# Refining a minibinder against a Bacilli phosphate:sodium symporter

The starting design is a helical minibinder of 74 residues that rests its second and third helices against the target, a phosphate:sodium symporter from Bacilli, or possibly one domain of it.

Target sequence: MLVKQFRTGYEAKSYLFILKKYYDKKIENQFESFETRGVEYGYILNEATEEIHDIEKIDFKELLEYKIRYSEDDLSFLEENNDKLKGGTIKFKLTDEASDKIDAITQMLSKKWNMRLYRAFSVKLILKYLYVRKIEKKDF

Starting design: MTEAEKEILANMTFSDYLLIVAATLKAGEAEIRKRGPITKKDLDALQDLEENMIAIFDKIQYQANIREQREGKQ

Folding the sequences together gives this model.
């Protein structure tokens, strides 16, 4: 496990917080009456990287431009937590495989788009990918 | 930042904005190099500029999307 820090903006935090709510509810339902602290942010980012099997097959530009429509419940959740969405750095406990995949995606997109991209940009796309697959239940 | 500028940014694609960011960083680097070899401090300053430009766009885009969803506007 590696501890990595990424600057995480409003959009990326919106995915992360909704995904945490989703995974926390799944764990609560599995363990009913058992006290849990919920999933950590690192678990969510590790899961997101595992959902991406072949980084070359995903149209990341299409993903970047895809417009998210939050459910009513999730929109209310985000509004109630708006102060927590303010940008800042989040610590993630990552597997070596997750850290390597983030780097690989960052390198691939930097070359493909002919620009200097940073890892936190890729983290946003990776979280968006998991959000679309788990919350919206759509394939990218 | 004016409301008109915010509206322009709210309606811009991230791909188009990244082109503006890249052009801004290229211009900044060129200006730095006129004064001598680029230093690590200069590279850090360019990175800070990039991150701040991205953070501003991210906030504006997110807030515009939330407002659009709540108001039901196109």
């Amino acid at each position: 496990m590696l501890v990595k820090q990424f600057r995480t903006g409003y959009e990326a935090k919106s995915y992360l917080f909704i995904l945490k709510k989703y995974y926390d509810k799944k764990i609560e339902n599995q363990f009913e009456s058992f006290e849990t602290r919920g999933v950590e942010y690192g678990y969510i980012l590790n899961e997101a990287t595992e959902e991406i099997h072949d980084i070359e097959k995903i149209d990341f530009k299409e993903l970047l431009e895809y417009k998210i429509r939050y459910s009513e419940d999730d929109l209310s959740f985000l509004e109630e937590n708006n102060d927590k969405l303010k940008g800042g750095t989040i610590k993630f406990k990552l597997t070596d495989e997750a850290s390597d995949k983030i780097d690989a995606i960052t390198q691939m997109l930097s070359k493909k788009w002919n620009m200097r991209l940073y890892r936190a940009f890729s983290v946003k796309l990776i979280l968006k990918y998991l959000y679309v697959r788990k919350i919206e239940k759509k394939d990218f | 930042m004016t409301e008109a500028e915010k509206e322009i940014l709210a309606n811009m694609t991230f791909s188009d904005y990244l082109l503006i960011v890249a052009a801004t960083l290229k211009a900044g680097e060129a200006e730095i190099r006129k004064r001598g070899p680029i230093t690590k401090k200069d590279l850090d300053a360019l990175q800070d500029l990039e991150e701040n430009m991205i953070a501003i766009f991210d906030k504006i885009q997110y807030q515009a999307n939330i407002r659009e969803q709540r108001e039901g506007k196109q």

On binder helix 2, F14 lies against target L64 and F121, and L18 meets target M115. Helix 3 supplies a longer, more polar surface. Its E50 and E51 pair with target R116 and R7, its D58 and Y62 gather around target Y10, and its N65 and Q69 hydrogen-bond to the target loop running from K67 to Y70.

All structures and effects on binding here are computed rather than measured, so they may be mistaken. Each round begins from the best design so far, and only substitutions that improve on it are carried forward.

## Round 1: E51Y

Binder E51, on helix 3, forms a salt bridge with target R7. With tyrosine in its place, predicted binding is about the same. The ring rests against R7, which may make up for the lost charge pair.

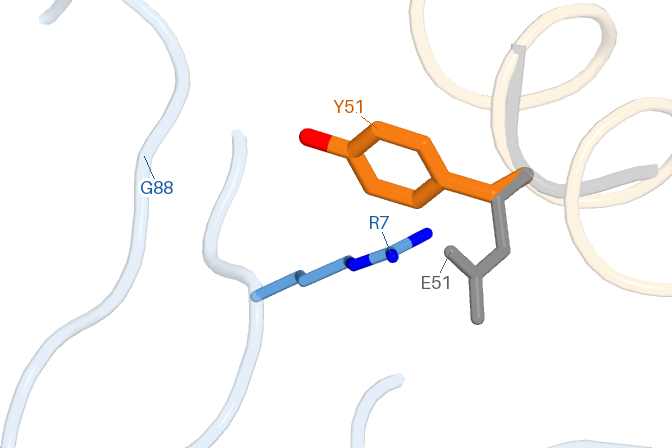
E51Y near target R7 and G88, with the old side chain gray, the new one orange and target residues blue. Throughout, dashed lines are the polar contacts of just the one model drawn; a bond that most other predictions lack is treated as absent in the text.

## Round 2: L18H+Q69F

Binder L18 touches target M115, while binder Q69 lies against target R69, Y70 and L75 and hydrogen-bonds to the Y70 backbone. When both are replaced, the modelled interface deteriorates, and the starting design stays.

Both new side chains keep their neighbours, but phenylalanine cannot make the hydrogen bond, and binder N65 loses its bond to the target I68 backbone. A poorer fit along this loop could be responsible, as could the more polar histidine beside M115.

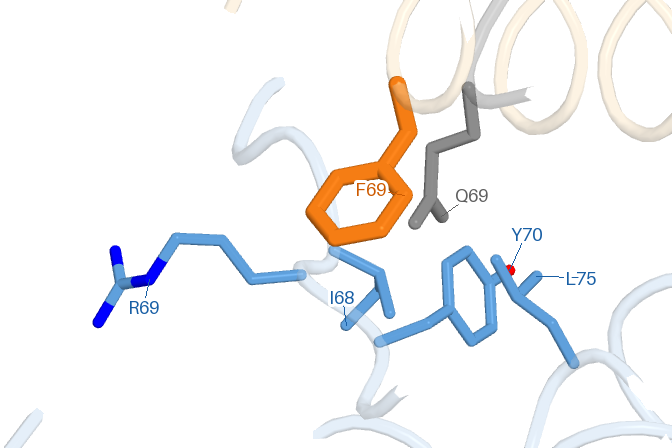
Q69F beside target I68, R69, Y70 and L75.

## Round 3: S15Y

The small S15 on binder helix 2 only grazes target K61. Substituting tyrosine is predicted to boost binding, and S15Y is carried forward.

The ring reaches target K61, W113 and M115. The binder backbone at positions 14 and 15 now hydrogen-bonds to target E65, and binder L19 meets M115, although binder E50 loses its salt bridge to target R116. Tyrosine probably helps by covering nonpolar surface that serine leaves open.

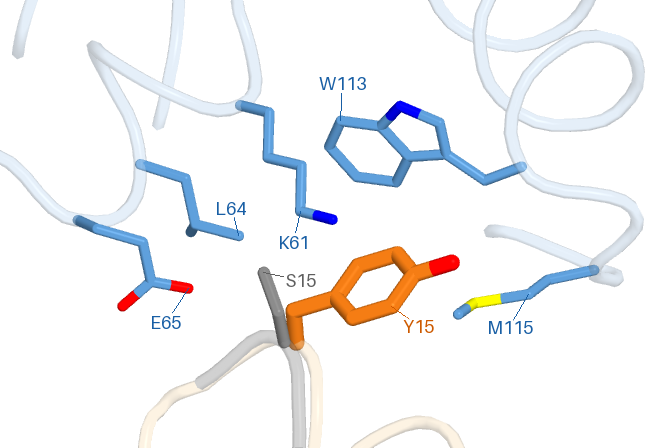
S15Y among target K61, L64, E65, W113 and M115.

## Round 4: Q69K

Binder Q69, hydrogen-bonded to the target Y70 backbone, now becomes lysine. Predicted binding is weaker, so glutamine stays. Lysine touches only target L75, and binder N65 and E68 both lose their links to target R69. A long, positively charged side chain may sit poorly beside that arginine.

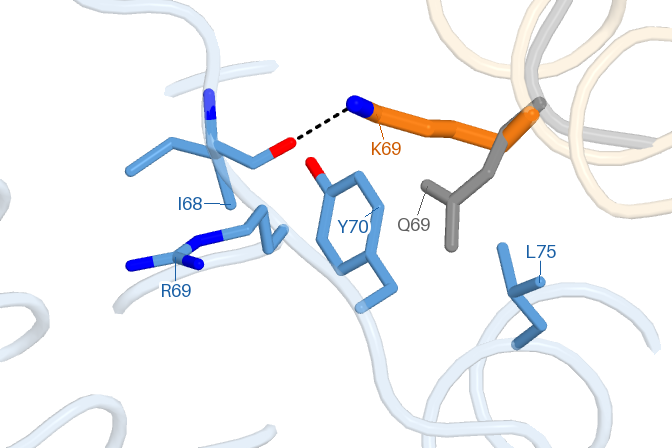
Q69K with target I68, R69, Y70 and L75.

## Round 5: L18V

In the best design so far, binder L18 contacts target M115 and F121. Shortening it to valine makes little difference to predicted binding. Valine keeps only M115, and the backbone bonds to target E65 disappear. Gains elsewhere, including a restored salt bridge from binder E50 to target R116, may offset these losses.

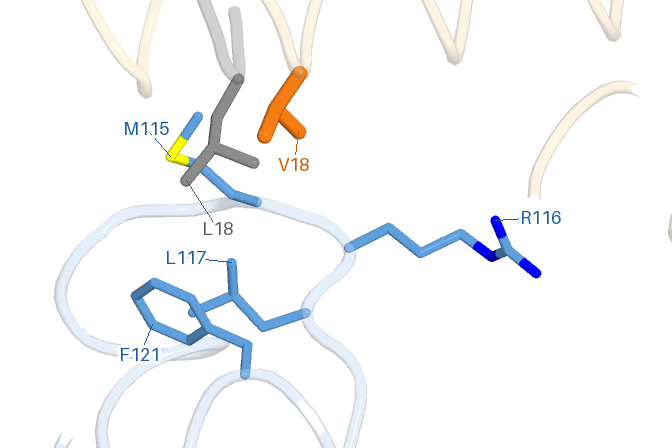
L18V facing target M115, R116, L117 and F121.

## Round 6: N65V+R70H

On helix 3, binder N65 hydrogen-bonds to target I68 and R69, and binder R70 forms salt bridges with target E72 and E79. The modelled interface holds steady when both are substituted. Valine leans on target Y70 and histidine hydrogen-bonds to E79, so the new contacts seem to roughly replace the old.

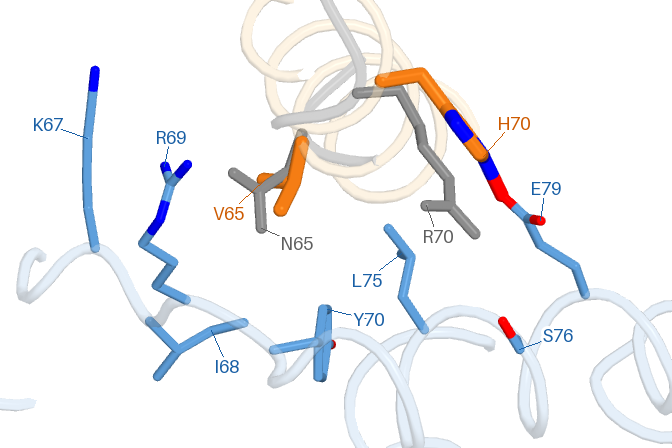
N65V+R70H near the target K67 to Y70 loop, L75 and E79.

## Round 7: T13I

T13 sits in the binder loop before helix 2 and touches target E65. Isoleucine leaves predicted binding essentially unchanged. It meets the same glutamate, which presumably offers little to a more hydrophobic side chain.

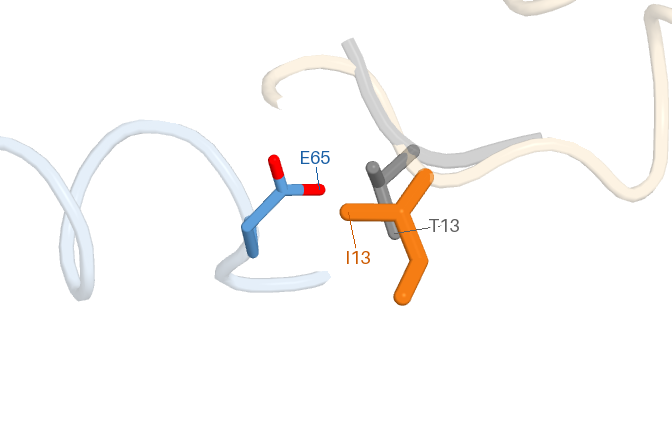
T13I next to target E65.

## Round 8: Y62Q

Glutamine replaces binder Y62, whose ring extends from helix 3 to target Y10 and L85. The modelled interface neither improves nor deteriorates appreciably. Glutamine gives up L85 but contacts target Y10, E11 and Y70, with hydrogen bonds to target S14 and Y70. This partly polar site appears to accept either aromatic contact or hydrogen bonding.

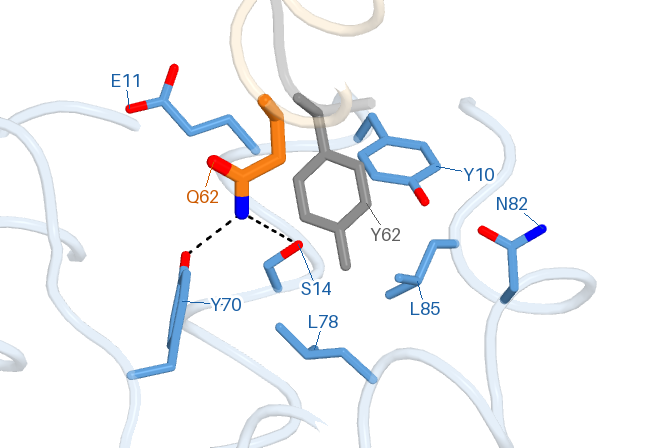
Y62Q among target Y10, E11, S14, Y70 and L85.

## Round 9: Y15E+L19K

Binder Y15 covers target K61, W113 and M115, and binder L19, one turn along, also touches M115. Making both charged yields similar predicted binding, so Y15 and L19 remain.

Glutamate keeps M115 and forms a salt bridge with K61, though it lies near the like charge of target E65. Lysine finds no lasting partner. The new charge pair, with another from binder E50 to target R116, may compensate for the lost nonpolar contact.

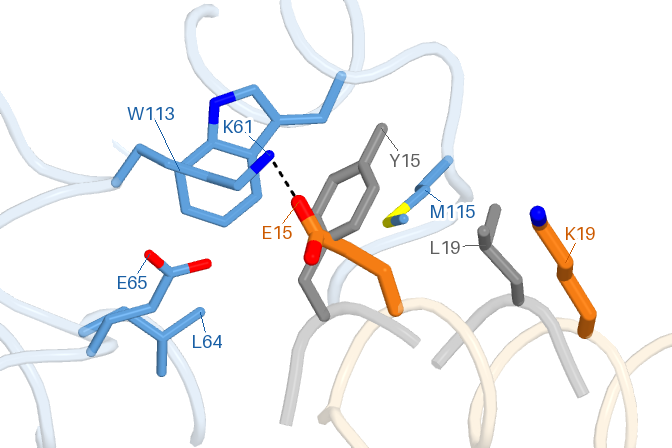
Y15E+L19K beside target K61, L64, E65, W113 and M115.

## Round 10: Q69Y

Tyrosine takes the place of binder Q69 against target R69, Y70 and L75. This substitution is predicted to diminish binding and is set aside.

Tyrosine retains those neighbours and even the bond to the Y70 backbone, so its own contacts do not explain the result. Binder N65 and E68 lose their links to target R69, perhaps a sign that the bulky ring is hard to accommodate.

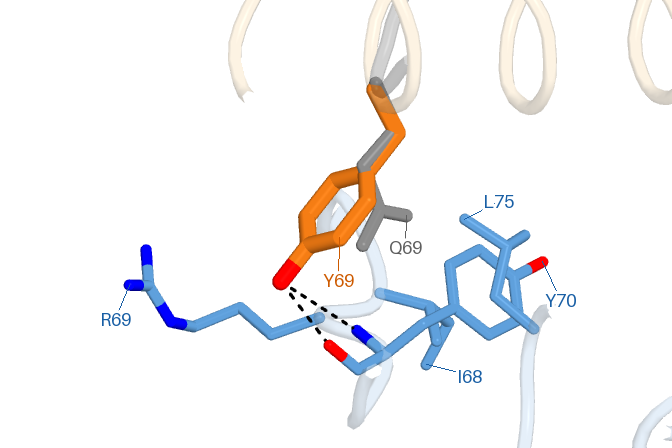
Q69Y against target I68, R69, Y70 and L75.

## Round 11: R70H

Binder R70, paired with target E72 and E79, now changes to histidine on its own. Predicted binding stays level. Histidine keeps contact with target L75 and hydrogen-bonds to E79, suggesting that the salt bridges are replaceable, as they often are at the edge of an interface.

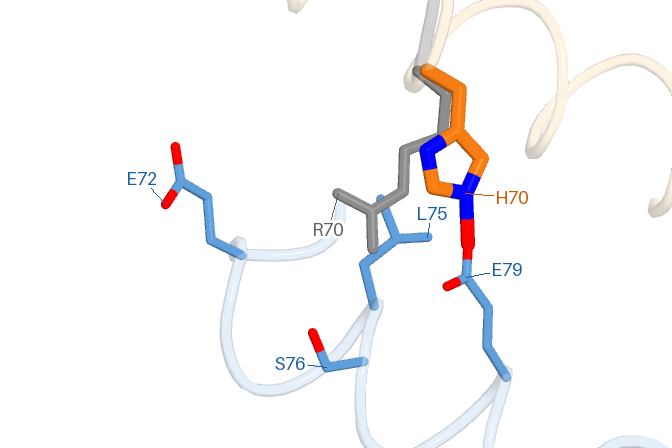
R70H near target E72, L75, S76 and E79.

## Round 12: N65M

Methionine replaces binder N65, which hydrogen-bonds to target R69 and the backbone of target I68. The modelled interface is about as good as before. The bonds are gone, but methionine settles against target Y70, much as valine does, and this nonpolar contact plausibly balances the loss.

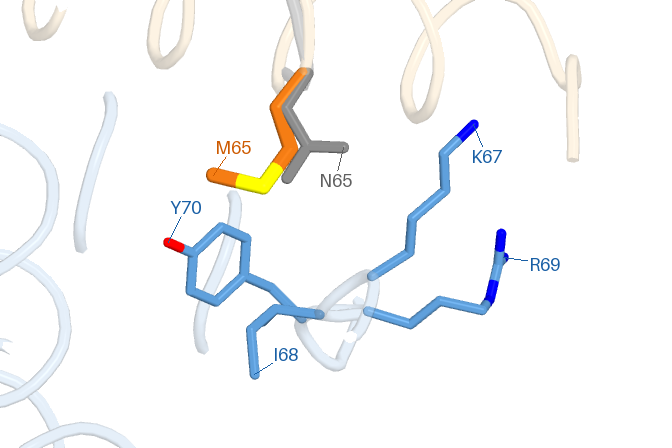
N65M along target K67, I68, R69 and Y70.

## Round 13: E51D

Aspartate shortens binder E51, the salt-bridge partner of target R7, while keeping its charge. There is no clear shift in predicted binding. The shorter side chain scarcely reaches R7, so, taken with E51Y, this salt bridge probably contributes little.

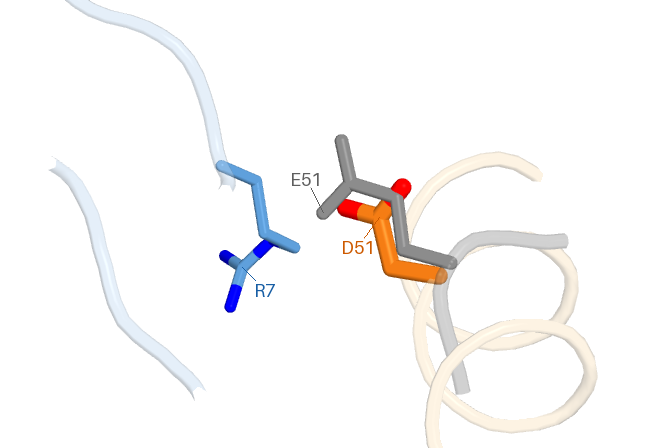
E51D opposite target R7.

## Round 14: K59E+Y62Q

Binder K59 and Y62 both touch target Y10 from helix 3. Reversing the first one's charge and changing the second to glutamine leaves predicted binding much as it is. Both still meet Y10, and glutamine again hydrogen-bonds to target S14 and Y70. The contact at position 59 likely depends more on the side chain's carbon stem than on its charge.

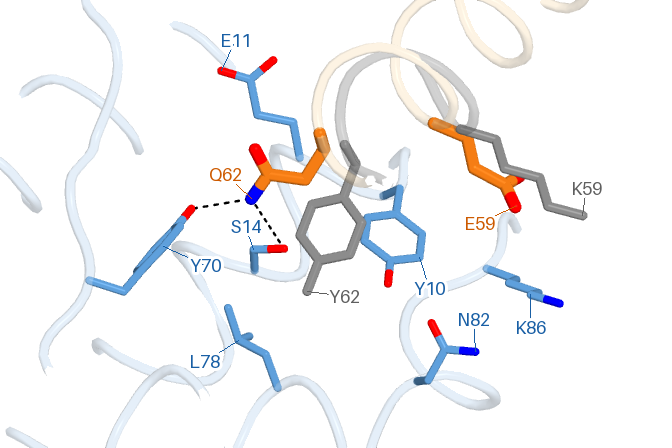
K59E+Y62Q around target Y10, E11, S14 and Y70.

## Round 15: Q69I

Binder Q69, with its bond to the target Y70 backbone, is exchanged for isoleucine. Predicted binding is comparable, and glutamine is retained.

Isoleucine touches target R69 and L75 without making that bond. Binder N65 and E68 also lose their links to R69, as they do with lysine and tyrosine, so these losses alone cannot explain the earlier setbacks. A compact side chain may simply fit better here than a long or aromatic one.

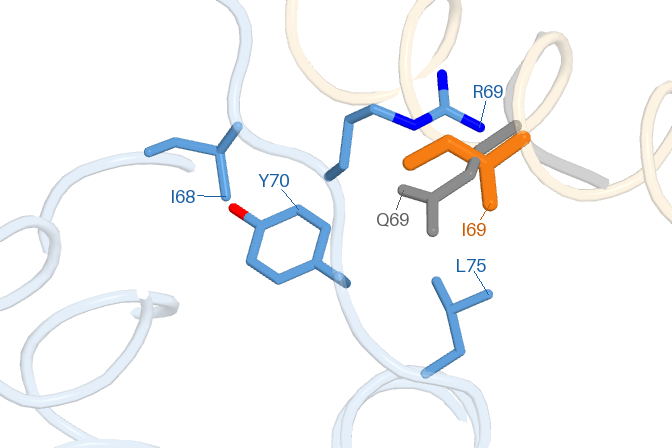
Q69I beside target I68, R69, Y70 and L75.

## Round 16: K73I

Binder K73, at the end of helix 3, has no persistent contact with the target. Changing it to isoleucine has no evident effect on the modelled interface. Isoleucine finds no partner either, and the position is probably too peripheral to matter much.

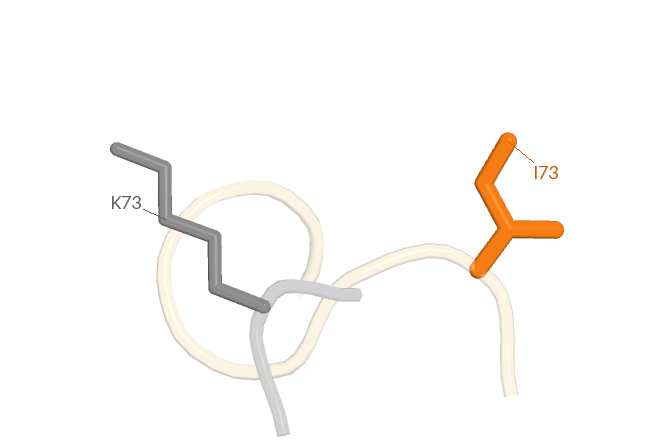
K73I, with the old binder laid onto the new pose and no target residue close enough to draw.

## Round 17: F14W

On helix 2, binder F14 nestles against target L64, F121 and K124, while its backbone bonds to target E65. With tryptophan, the modelled interface improves, and F14W joins S15Y in the best design so far.

The larger ring gives up F121 but keeps the other contacts, and it both touches and hydrogen-bonds to target E11. Tryptophan's ring NH is a donor that phenylalanine lacks, which probably suits a nonpolar site bordered by an acidic residue.

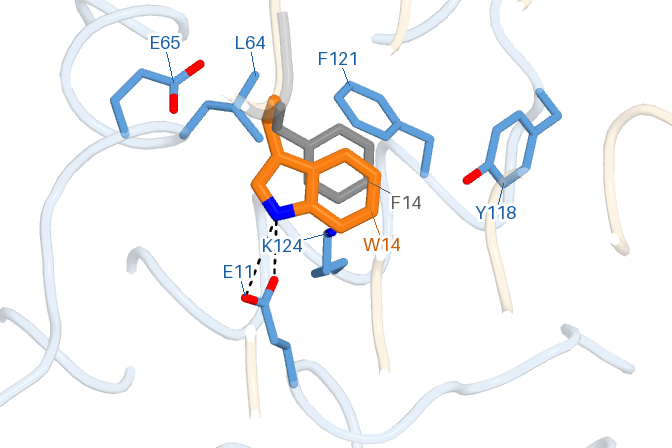
F14W among target E11, L64, E65, F121 and K124.

## Round 18: T13K

Lysine replaces binder T13, the loop residue touching target E65. Predicted binding hardly moves. Lysine contacts the glutamate without forming a salt bridge, suggesting that a nearby opposite charge is not enough without suitable geometry.

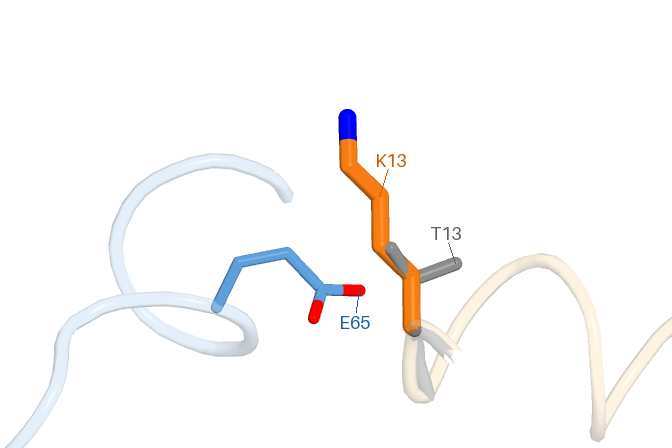
T13K alongside target E65.

## Round 19: L43E+E50S

On binder helix 3, L43 makes no sustained target contact, and E50 now only brushes target R116 and Y118. With glutamate at 43 and serine at 50, predicted binding is stronger, and both substitutions are kept.

Binder E43 forms a salt bridge with R116, and S50 fits against Y118. Helix 2 also engages further: its A22 meets target M115, its L25 meets R116, and its K26 hydrogen-bonds to the target N114 backbone. Relocating the negative charge may let this region sit closer, but neither substitution is tested alone, so the credit belongs to the pair.

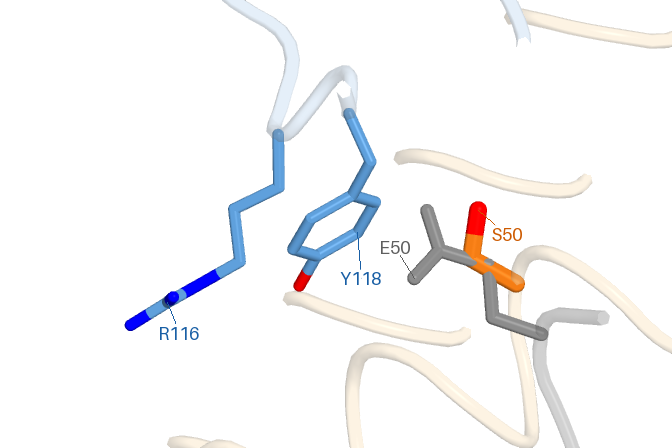
E50S near target R116 and Y118.

## The final design: F14W+S15Y+L43E+E50S

The best design overall combines these four substitutions, and its predicted binding is far stronger than that of the starting design. The interface is modelled with confidence.

Final design: MTEAEKEILANMTWYDYLLIVAATLKAGEAEIRKRGPITKKDEDALQDLSENMIAIFDKIQYQANIREQREGKQ

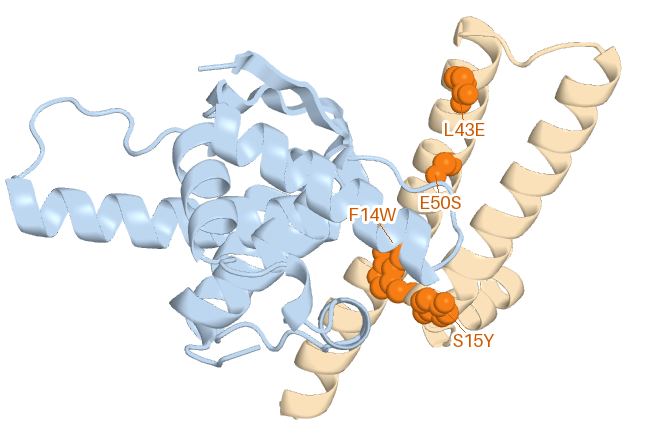
The whole final complex, with the target pale blue, the binder pale orange and the side chains of F14W+S15Y+L43E+E50S as orange spheres.

## What this target wants from a binder

On helix 2, the predictions favor large aromatic side chains. Tryptophan at binder position 14 combines contact with target L64 and K124 with a hydrogen bond to target E11. Tyrosine at 15 does better than serine at reaching target K61, W113 and M115, although Y15E+L19K does about as well. Nonpolar residues at binder positions 18, 19 and 22 complete the cover over M115.

On helix 3, the predictions favor an acid at 43 together with a small residue at 50, facing target R116 and Y118. Binder D58 holds the backbone of target Y10 and E11, though it is never varied. Binder position 62 accepts tyrosine or glutamine, and 65 accepts asparagine or a nonpolar side chain against target Y70. The substitutions tried at binder positions 13, 51, 59, 70 and 73 change little.

Binder position 69 calls for the most care. The models favor glutamine or the compact isoleucine beside target R69, Y70 and L75. They disfavor lysine and tyrosine there, and possibly phenylalanine, which is tested only together with L18H.